# A nanobody against a helical face of Vitis glutathione S-transferase

The surface this nanobody covers on glutathione S-transferase from Vitis is built from helices, with aromatic and aliphatic side chains lying among charged ones.

Target sequence: MENPSLSLSSFLNISMKPGRMLPGCCLMIYERAKVRFWASFLNQQLFEDMGRVITSDGEAQEKATKDLFEKLTILEEGMKDFFPGGTPSINGENMGLLDILMYALFGPYKAHEEVLGMKMIDPERNSLLFSWVMALTELPVVKESTPPHEKLVALVQFIRQNALQSCVA

Starting nanobody: QVQLVESGGGLVQAGGSLRLSCTASGRTSSILIAAWFRQAPGKEREFLATVIGPGGKTYYMDSVKGRFTISRDKGKNTVYLQMDSLKPEDTAVYYCTAFLDSDVYRLYWGQGTQVTVSS

This is the structural model for those sequences.
């Protein structure tokens, strides 16, 4: 079984910016651990749920969707520590690990909506996450790196149809 | 050389309680962030709850919210999962995970402890 989160990362051609260890005190180590935890949450938990939503239907898809939305609520609360003013301000030259992973997950959200018929990010439910995605998608470096919408739709459709058809042969 | 060791699993009747413990081996290691996962037979591993940072903020999936409580013992490198009102659907191998102060780049996993809830 292919992992949709890995395929999506490869397709988006996103390079992770290497972290640099600062000489530091114990407070720096806590902040790094928080970034690493949320990066793991995005890269594993949310990517896996997104994959399950894309590759299933019926009751299995409904359960995966519920799990995804619950984890988005958890992520929203966690990101308040990183955006204390409530509105993200992002400089494309200083994109961090969390920005890159968030874009990898939700950059193609319009393709997900077109294929699945549901909103993956809902400004009524997750206003901070929605603002963050909008800010990321408006960055020039992101616009230059994003494949055309039709190609993203085709990729999502291909992944979904192969997964659903594997039970027939 | 650092390991996470879970304990406290076992067989319990529906409606009962268990407390799981997860201890970091090594005397210089402190748990900075911890989480609990579980894996039922034939199912994928599932995130349950986490405790983050020095303030101890906690987050829970809806399936366990109100029944499970994650906590951390600042002085002993131990994380707990108090599980109340257990249901047969909670039967699984439970794993703890943690980021430790000795290596913040590595997510450590325990070996798992079996919890079986009989009807």
């Amino acid at each position: 079984m292919e992992n949709p989160s890995l395929s999506l990362s490869s397709f988006l051609n996103i390079s992770m910016k290497p972290g640099r260890m600062l000489p530091g005190c114990c407070l720096m180590i806590y902040e790094r651990a928080k970034v690493r935890f949320w990066a793991s949450f995005l890269n594993q938990q949310l990517f896996e749920d997104m994959g399950r939503v894309i590759t299933s239907d019926g009751e299995a898809q409904e359960k995966a969707t519920k799990d995804l939305f619950e984890k988005l609520t958890i992520l929203e609360e966690g990101m308040k520590d990183f955006f204390p003013g409530g509105t993200p301000s992002i400089n494309g030259e200083n994109m961090g690990l969390l920005d890159i992973l968030m874009y990898a997950l939700f950059g193609p959200y319009k393709a997900h909506e077109e294929v699945l018929g549901m909103k993956m990010i809902d400004p009524e439910r997750n206003s901070l996450l929605f603002s963050w995605v909008m800010a990321l998608t408006e960055l020039p470096v992101v616009k230059e790196s994003t494949p055309p919408h039709e190609k993203l739709v085709a990729l999502v459709q291909f992944i979904r149809q192969n997964a659903l058809q594997s039970c027939v042969a | 050389q650092v390991q996470l060791v879970e304990s406290g699993g076992g067989l319990v009747q529906a409606g009962g309680s268990l407390r799981l413990s997860c201890t970091a081996s090594g005397r210089t290691s402190s748990i900075l962030i911890a989480a609990w996962f579980r894996q039922a037979p034939g199912k994928e591993r599932e995130f349950l709850a986490t405790v983050i940072g020095p303030g101890g903020k906690t987050y829970y999936m809806d399936s366990v919210k109100g029944r499970f409580t994650i906590s951390r013992d600042k002085g002993k490198n131990t994380v707990y999962l108090q599980m109340d009102s257990l249901k047969p659907e909670d039967t699984a191998v439970y794993y703890c995970t943690a980021f430790l102060d000795s290596d913040v780049y590595r997510l450590y996993w325990g070996q798992g402890t079996q919890v079986t809830v009989s009807s």

All structures and changes in binding described here are computed, not measured. Numbering runs sequentially along each chain and follows no antibody scheme. Mutations are always in the binder, and each design is built from and compared with the baseline, the best design so far.

## Design 1: p.Leu32Ser

The predicted consequence of p.Leu32Ser is a large loss in complex formation. In CDR1, binder Leu32 rests against target Ile29, Tyr30 and Ala33, whereas the serine variant cannot be placed reliably. A small polar side chain probably covers this nonpolar patch poorly. The starting design remains the baseline.

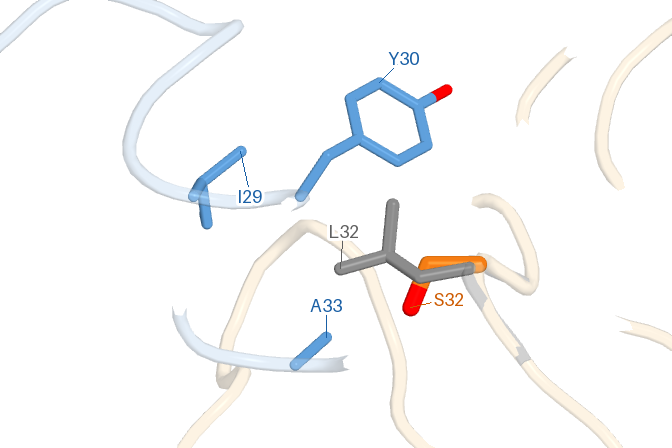
Mutation p.Leu32Ser is overlaid on the earlier pose, with the old side chain gray, the new one orange, and target Ile29, Tyr30 and Ala33 blue. The close-ups each come from a single predicted structure, whose polar contacts are dashed; the text goes by what most predictions agree on, which may be fewer bonds.

## Design 2: p.Ile33Gln, p.Tyr59Met and p.Phe99Met

If the binder undergoes p.Ile33Gln, p.Tyr59Met and p.Phe99Met, its complex is expected to form far less readily. In the baseline, CDR1 Ile33 meets target Ala33, Lys34 and Phe37; CDR2 Tyr59 meets target Trp38, Ile74, Glu77 and Gly78; and CDR3 Phe99 meets target Arg36 and Phe37. No dependable arrangement emerges for the variant, and the mutations' effects cannot be separated. None is kept.

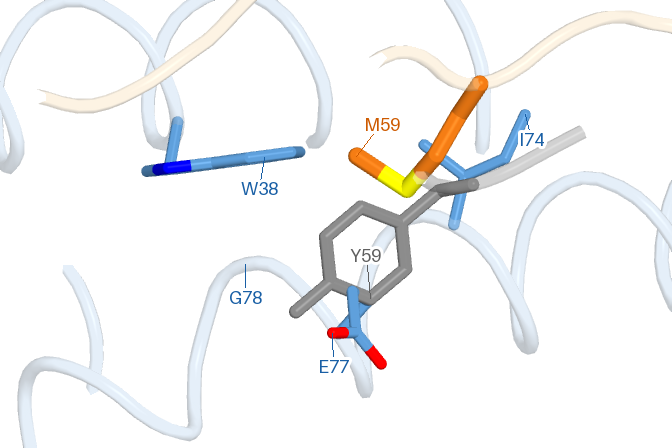
Mutation p.Tyr59Met is shown with target Trp38, Ile74, Glu77 and Gly78.

## Design 3: p.Tyr59Met

Modelling p.Tyr59Met alone suggests essentially unchanged binding. Methionine retains contact with target Trp38, Ile74 and Glu77, though not Gly78, so a flexible nonpolar chain apparently substitutes for the ring. Binder Lys57 switches its salt bridge from target Asp81 to Glu77. The previous loss therefore likely involves the other mutations or their combination. The baseline keeps tyrosine.

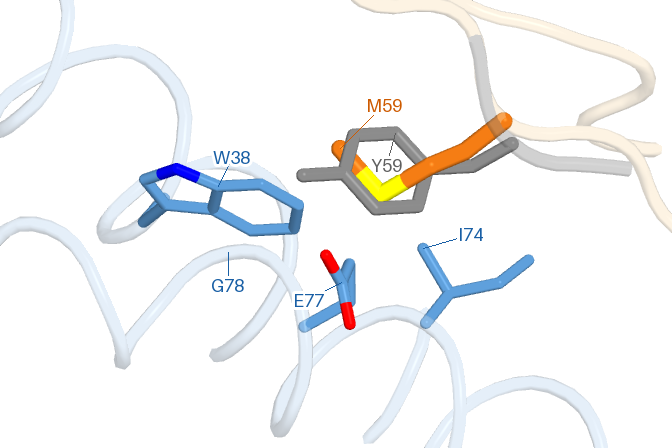
Mutation p.Tyr59Met appears beside target Trp38, Ile74, Glu77 and Gly78.

## Design 4: p.Ile33Ala

For p.Ile33Ala, the computed consequence is a large gain in complex formation. Isoleucine contacts target Ala33, Lys34 and Phe37, while alanine only grazes that phenylalanine. Meanwhile, CDR3 Val104 gains contact with target Arg32 and Ala33. Removing branched bulk may let the neighboring loop settle against the helix. This design becomes the baseline.

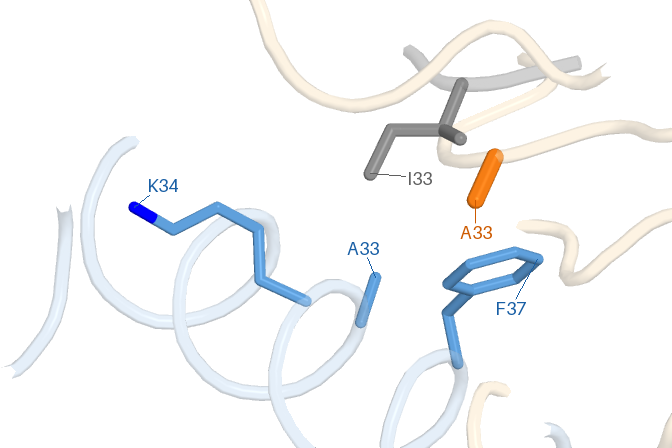
Mutation p.Ile33Ala is shown with target Ala33, Lys34 and Phe37.

## Design 5: p.Leu32Pro

With p.Leu32Pro, the complex is predicted to form about as readily. Proline gives up target Ile29 but still lies against target Tyr30 and Ala33. Set beside the serine result, this suggests that nonpolar contact matters more here than leucine's full reach. The baseline is unchanged.

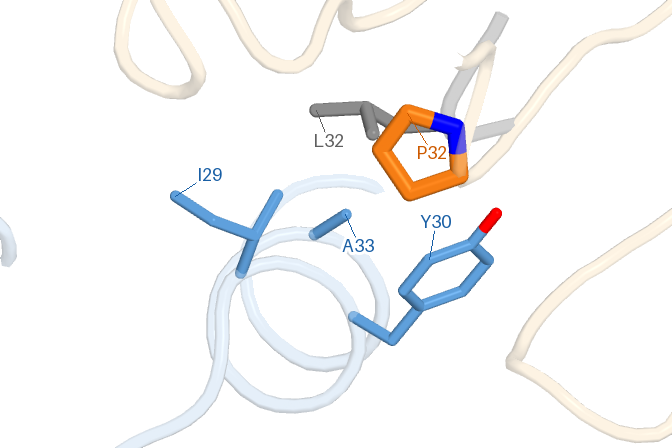
Mutation p.Leu32Pro appears beside target Ile29, Tyr30 and Ala33.

## Design 6: p.Phe99Arg

Modelling p.Phe99Arg suggests much poorer binding. Arginine keeps contact with target Arg36 and hydrogen-bonds to target Ser40, but loses target Phe37. The hydrogen bond probably cannot repay the lost aromatic contact and the positive charge placed beside a target arginine. Phenylalanine stays.

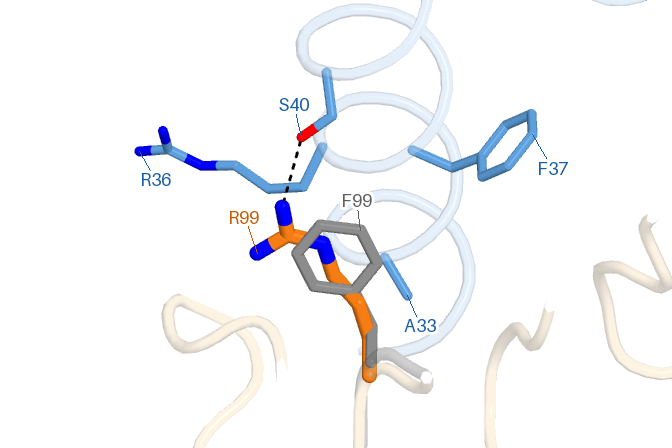
Mutation p.Phe99Arg is shown with target Ala33, Arg36, Phe37 and Ser40.

## Design 7: p.Tyr105Glu

The predicted effect of p.Tyr105Glu on complex formation is a gain. This CDR3 position trades contact with target Met16 for salt bridges to target Arg32 and Arg36, retaining its backbone hydrogen bond to the latter. Charge complementarity is the likely benefit. Glutamate joins the baseline.

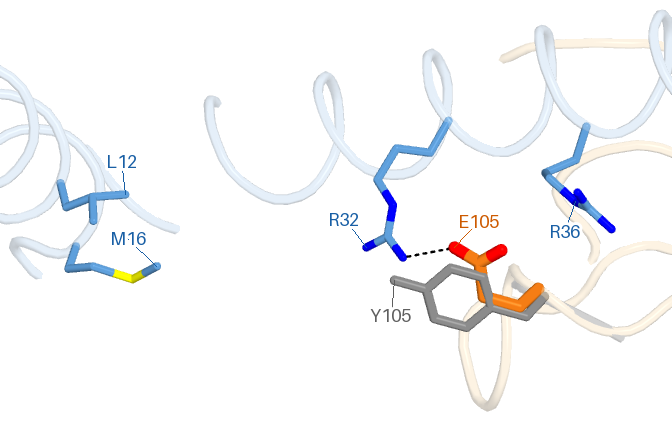
Mutation p.Tyr105Glu appears among target Leu12, Met16, Arg32 and Arg36.

## Design 8: p.Leu32Trp, p.Ala33Leu and p.Tyr59Asp

If the binder takes on p.Leu32Trp, p.Ala33Leu and p.Tyr59Asp, its complex is expected to form far less readily. Its placement is uncertain, so explanations rest on the old contacts. Larger CDR1 residues may crowd the helix around target Tyr30 and Phe37, and aspartate may be repelled by target Glu77. Neither effect is isolated, and the baseline stands.

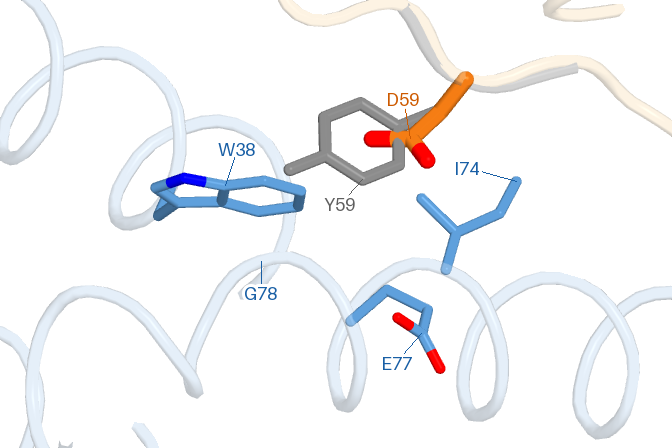
Mutation p.Tyr59Asp is overlaid on the earlier pose beside target Trp38, Ile74, Glu77 and Gly78.

## Design 9: p.Lys57Met

Modelling p.Lys57Met points to much weaker binding. In CDR2, binder Lys57 forms a salt bridge with target Asp81, which neutral methionine cannot replace, and the variant has no trustworthy docked position. Losing the positive charge near this acidic part of the target is a plausible cause. Lysine stays.

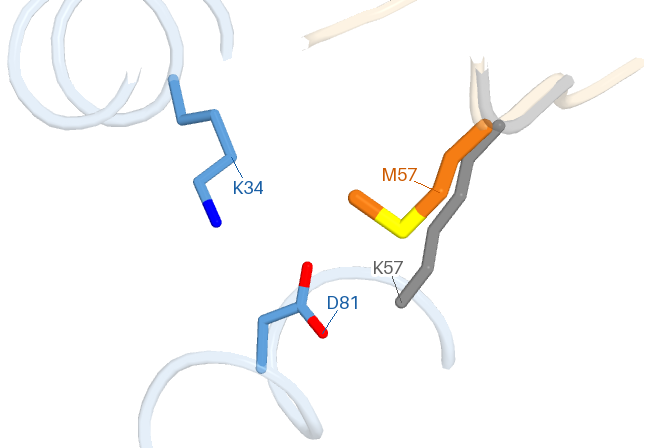
Mutation p.Lys57Met is shown with target Lys34 and Asp81.

## Design 10: p.Ile52Lys, p.Phe99Asp and p.Asp101Ser

Together, p.Ile52Lys, p.Phe99Asp and p.Asp101Ser bring a large predicted loss in complex formation. In the baseline, CDR2 Ile52 sits against target Lys34, Phe37 and Trp38, binder Phe99 also meets target Phe37, and CDR3 Asp101 skims target Ile29. The new contacts cannot be established. Burying charges against the aromatic patch may be costly, though no single mutation can be blamed. All are discarded.

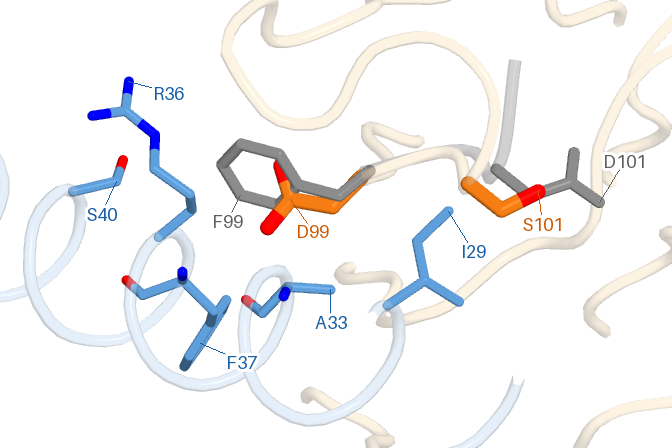
Mutations p.Phe99Asp and p.Asp101Ser are overlaid on the earlier pose near target Ile29, Arg36 and Phe37.

## Design 11: p.Leu32Arg, p.Lys57Ile and p.Tyr59Trp

With p.Leu32Arg, p.Lys57Ile and p.Tyr59Trp, the complex is predicted to form far less readily. No reliable geometry results. Losing the salt bridge to target Asp81 might suffice, as design 9 suggests, but charge near target Ile29 or bulk near target Trp38 could contribute. The baseline holds.

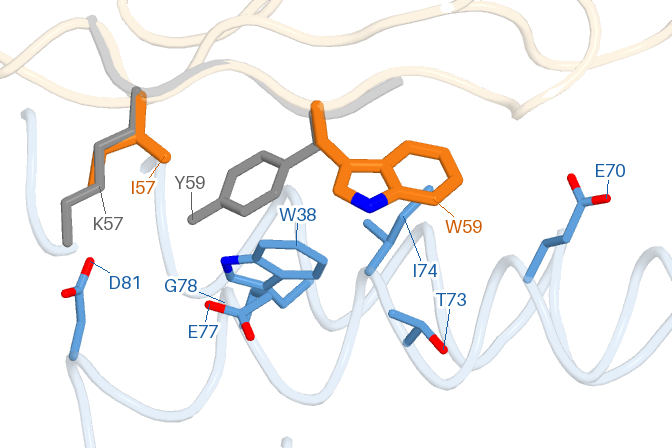
Mutations p.Tyr59Trp and p.Lys57Ile are overlaid on the earlier pose near target Trp38, Ile74, Glu77 and Asp81.

## Design 12: p.Leu32Pro, p.Ile52Leu and p.Leu107Glu

Modelling p.Leu32Pro, p.Ile52Leu and p.Leu107Glu suggests better binding. Proline again covers target Tyr30 and Ala33, and binder Leu52 preserves the contacts with target Lys34, Phe37 and Trp38. In CDR3, Glu107 hydrogen-bonds to target Ser40, which the former leucine only brushes. Framework Phe47 also reaches target Phe37. Proline alone is neutral in design 5, so the hydrogen bond or a reshaped fit may be responsible, but neither is isolated. All three mutations enter the baseline.

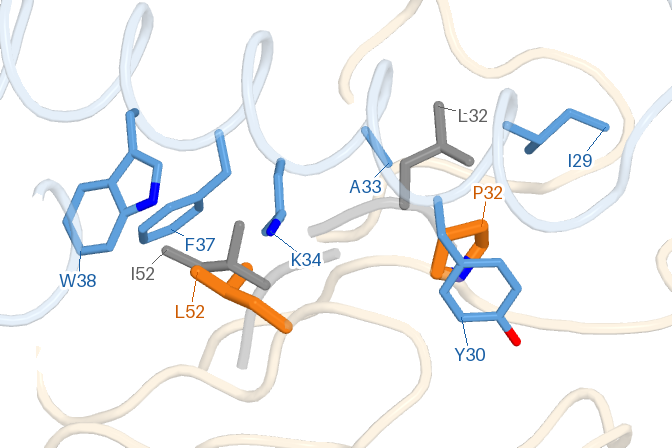
Mutations p.Ile52Leu and p.Leu32Pro appear with target Tyr30, Ala33, Lys34, Phe37 and Trp38.

## Design 13: p.Phe99Tyr

For p.Phe99Tyr, the computed result is no appreciable difference in complex formation. The ring retains target Arg36 and Phe37, adding contact with target Ala33 and a hydrogen bond to the backbone of target Arg36. The contacts do not explain why these additions bring no gain. The baseline keeps phenylalanine.

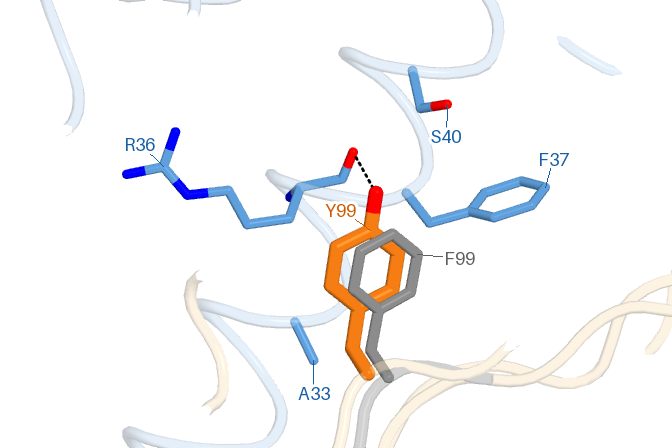
Mutation p.Phe99Tyr is shown with target Ala33, Arg36, Phe37 and Ser40.

## Design 14: p.Tyr59Gly, p.Val104Ala and p.Glu107Gln

If the binder undergoes p.Tyr59Gly, p.Val104Ala and p.Glu107Gln, its complex is expected to form less readily. Of tyrosine's contacts, glycine retains only a faint one with target Ile74. Alanine loses target Ile29, while glutamine preserves the hydrogen bond to target Ser40. Reduced nonpolar coverage is a likely cause, although the effects are confounded. None is kept.

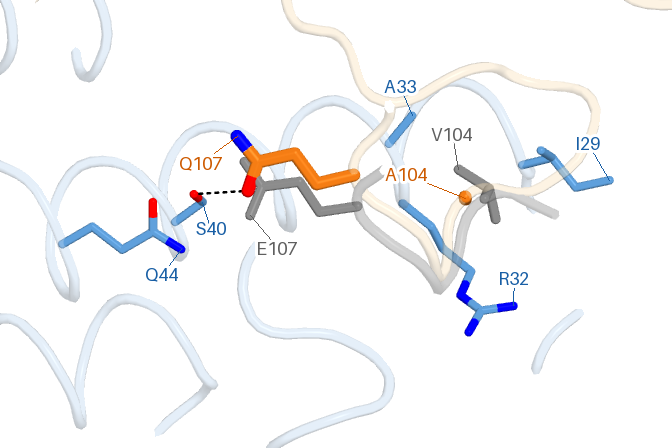
Mutations p.Val104Ala and p.Glu107Gln appear with target Ile29, Arg32, Ala33, Ser40 and Gln44.

## Design 15: p.Leu52Trp, p.Gly53Asp and p.Glu107Gly

Modelling p.Leu52Trp, p.Gly53Asp and p.Glu107Gly indicates much poorer binding. The binder shifts, with tryptophan leaving target Lys34 and Phe37 to lie against target Trp38, Glu77 and Gly78 and hydrogen-bond to target Asp81. CDR2 position 53 exchanges marginal contact with target Tyr30 for marginal contact with target Lys34 and Asp81, and the bond to target Ser40 disappears. Excess bulk and that lost bond may both matter. The baseline is retained.

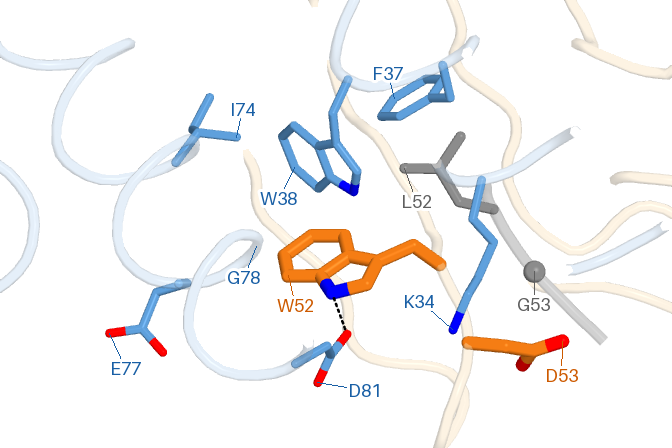
Mutations p.Leu52Trp and p.Gly53Asp are shown with target Lys34, Phe37, Trp38, Glu77 and Asp81.

## The resulting design

Design 12 is the overall best, with predicted binding far better than the start. It carries p.Leu32Pro, p.Ile33Ala, p.Ile52Leu, p.Tyr105Glu and p.Leu107Glu.

Final sequence: QVQLVESGGGLVQAGGSLRLSCTASGRTSSIPAAAWFRQAPGKEREFLATVLGPGGKTYYMDSVKGRFTISRDKGKNTVYLQMDSLKPEDTAVYYCTAFLDSDVEREYWGQGTQVTVSS

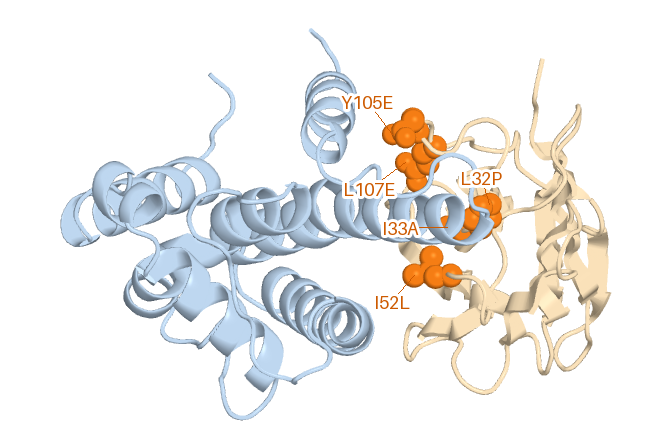
The final complex shows the target in pale blue and the binder in pale orange, with side chains that differ from the start as orange spheres.

## What this target wants from a binder

The predictions favor nonpolar coverage of target Tyr30, Phe37 and Trp38. On the binder, that means leucine or proline at 32, isoleucine or leucine at 52, tyrosine or methionine at 59, and phenylalanine or tyrosine at 99, with a small alanine at 33 and valine retained at 104.

Around that patch, they favor binder Glu105 facing target Arg32 and Arg36, and possibly a hydrogen-bonding residue at binder position 107 for target Ser40. They also favor keeping binder Lys57, although its salt bridge is not among the final design's contacts.

On the binder, the predictions disfavor serine at 32, methionine at 57 and arginine at 99. With less certainty, because the evidence comes from combined mutations, they also argue against bulky residues at 32 and 33, charge or tryptophan at 52, and glycine or aspartate at 59.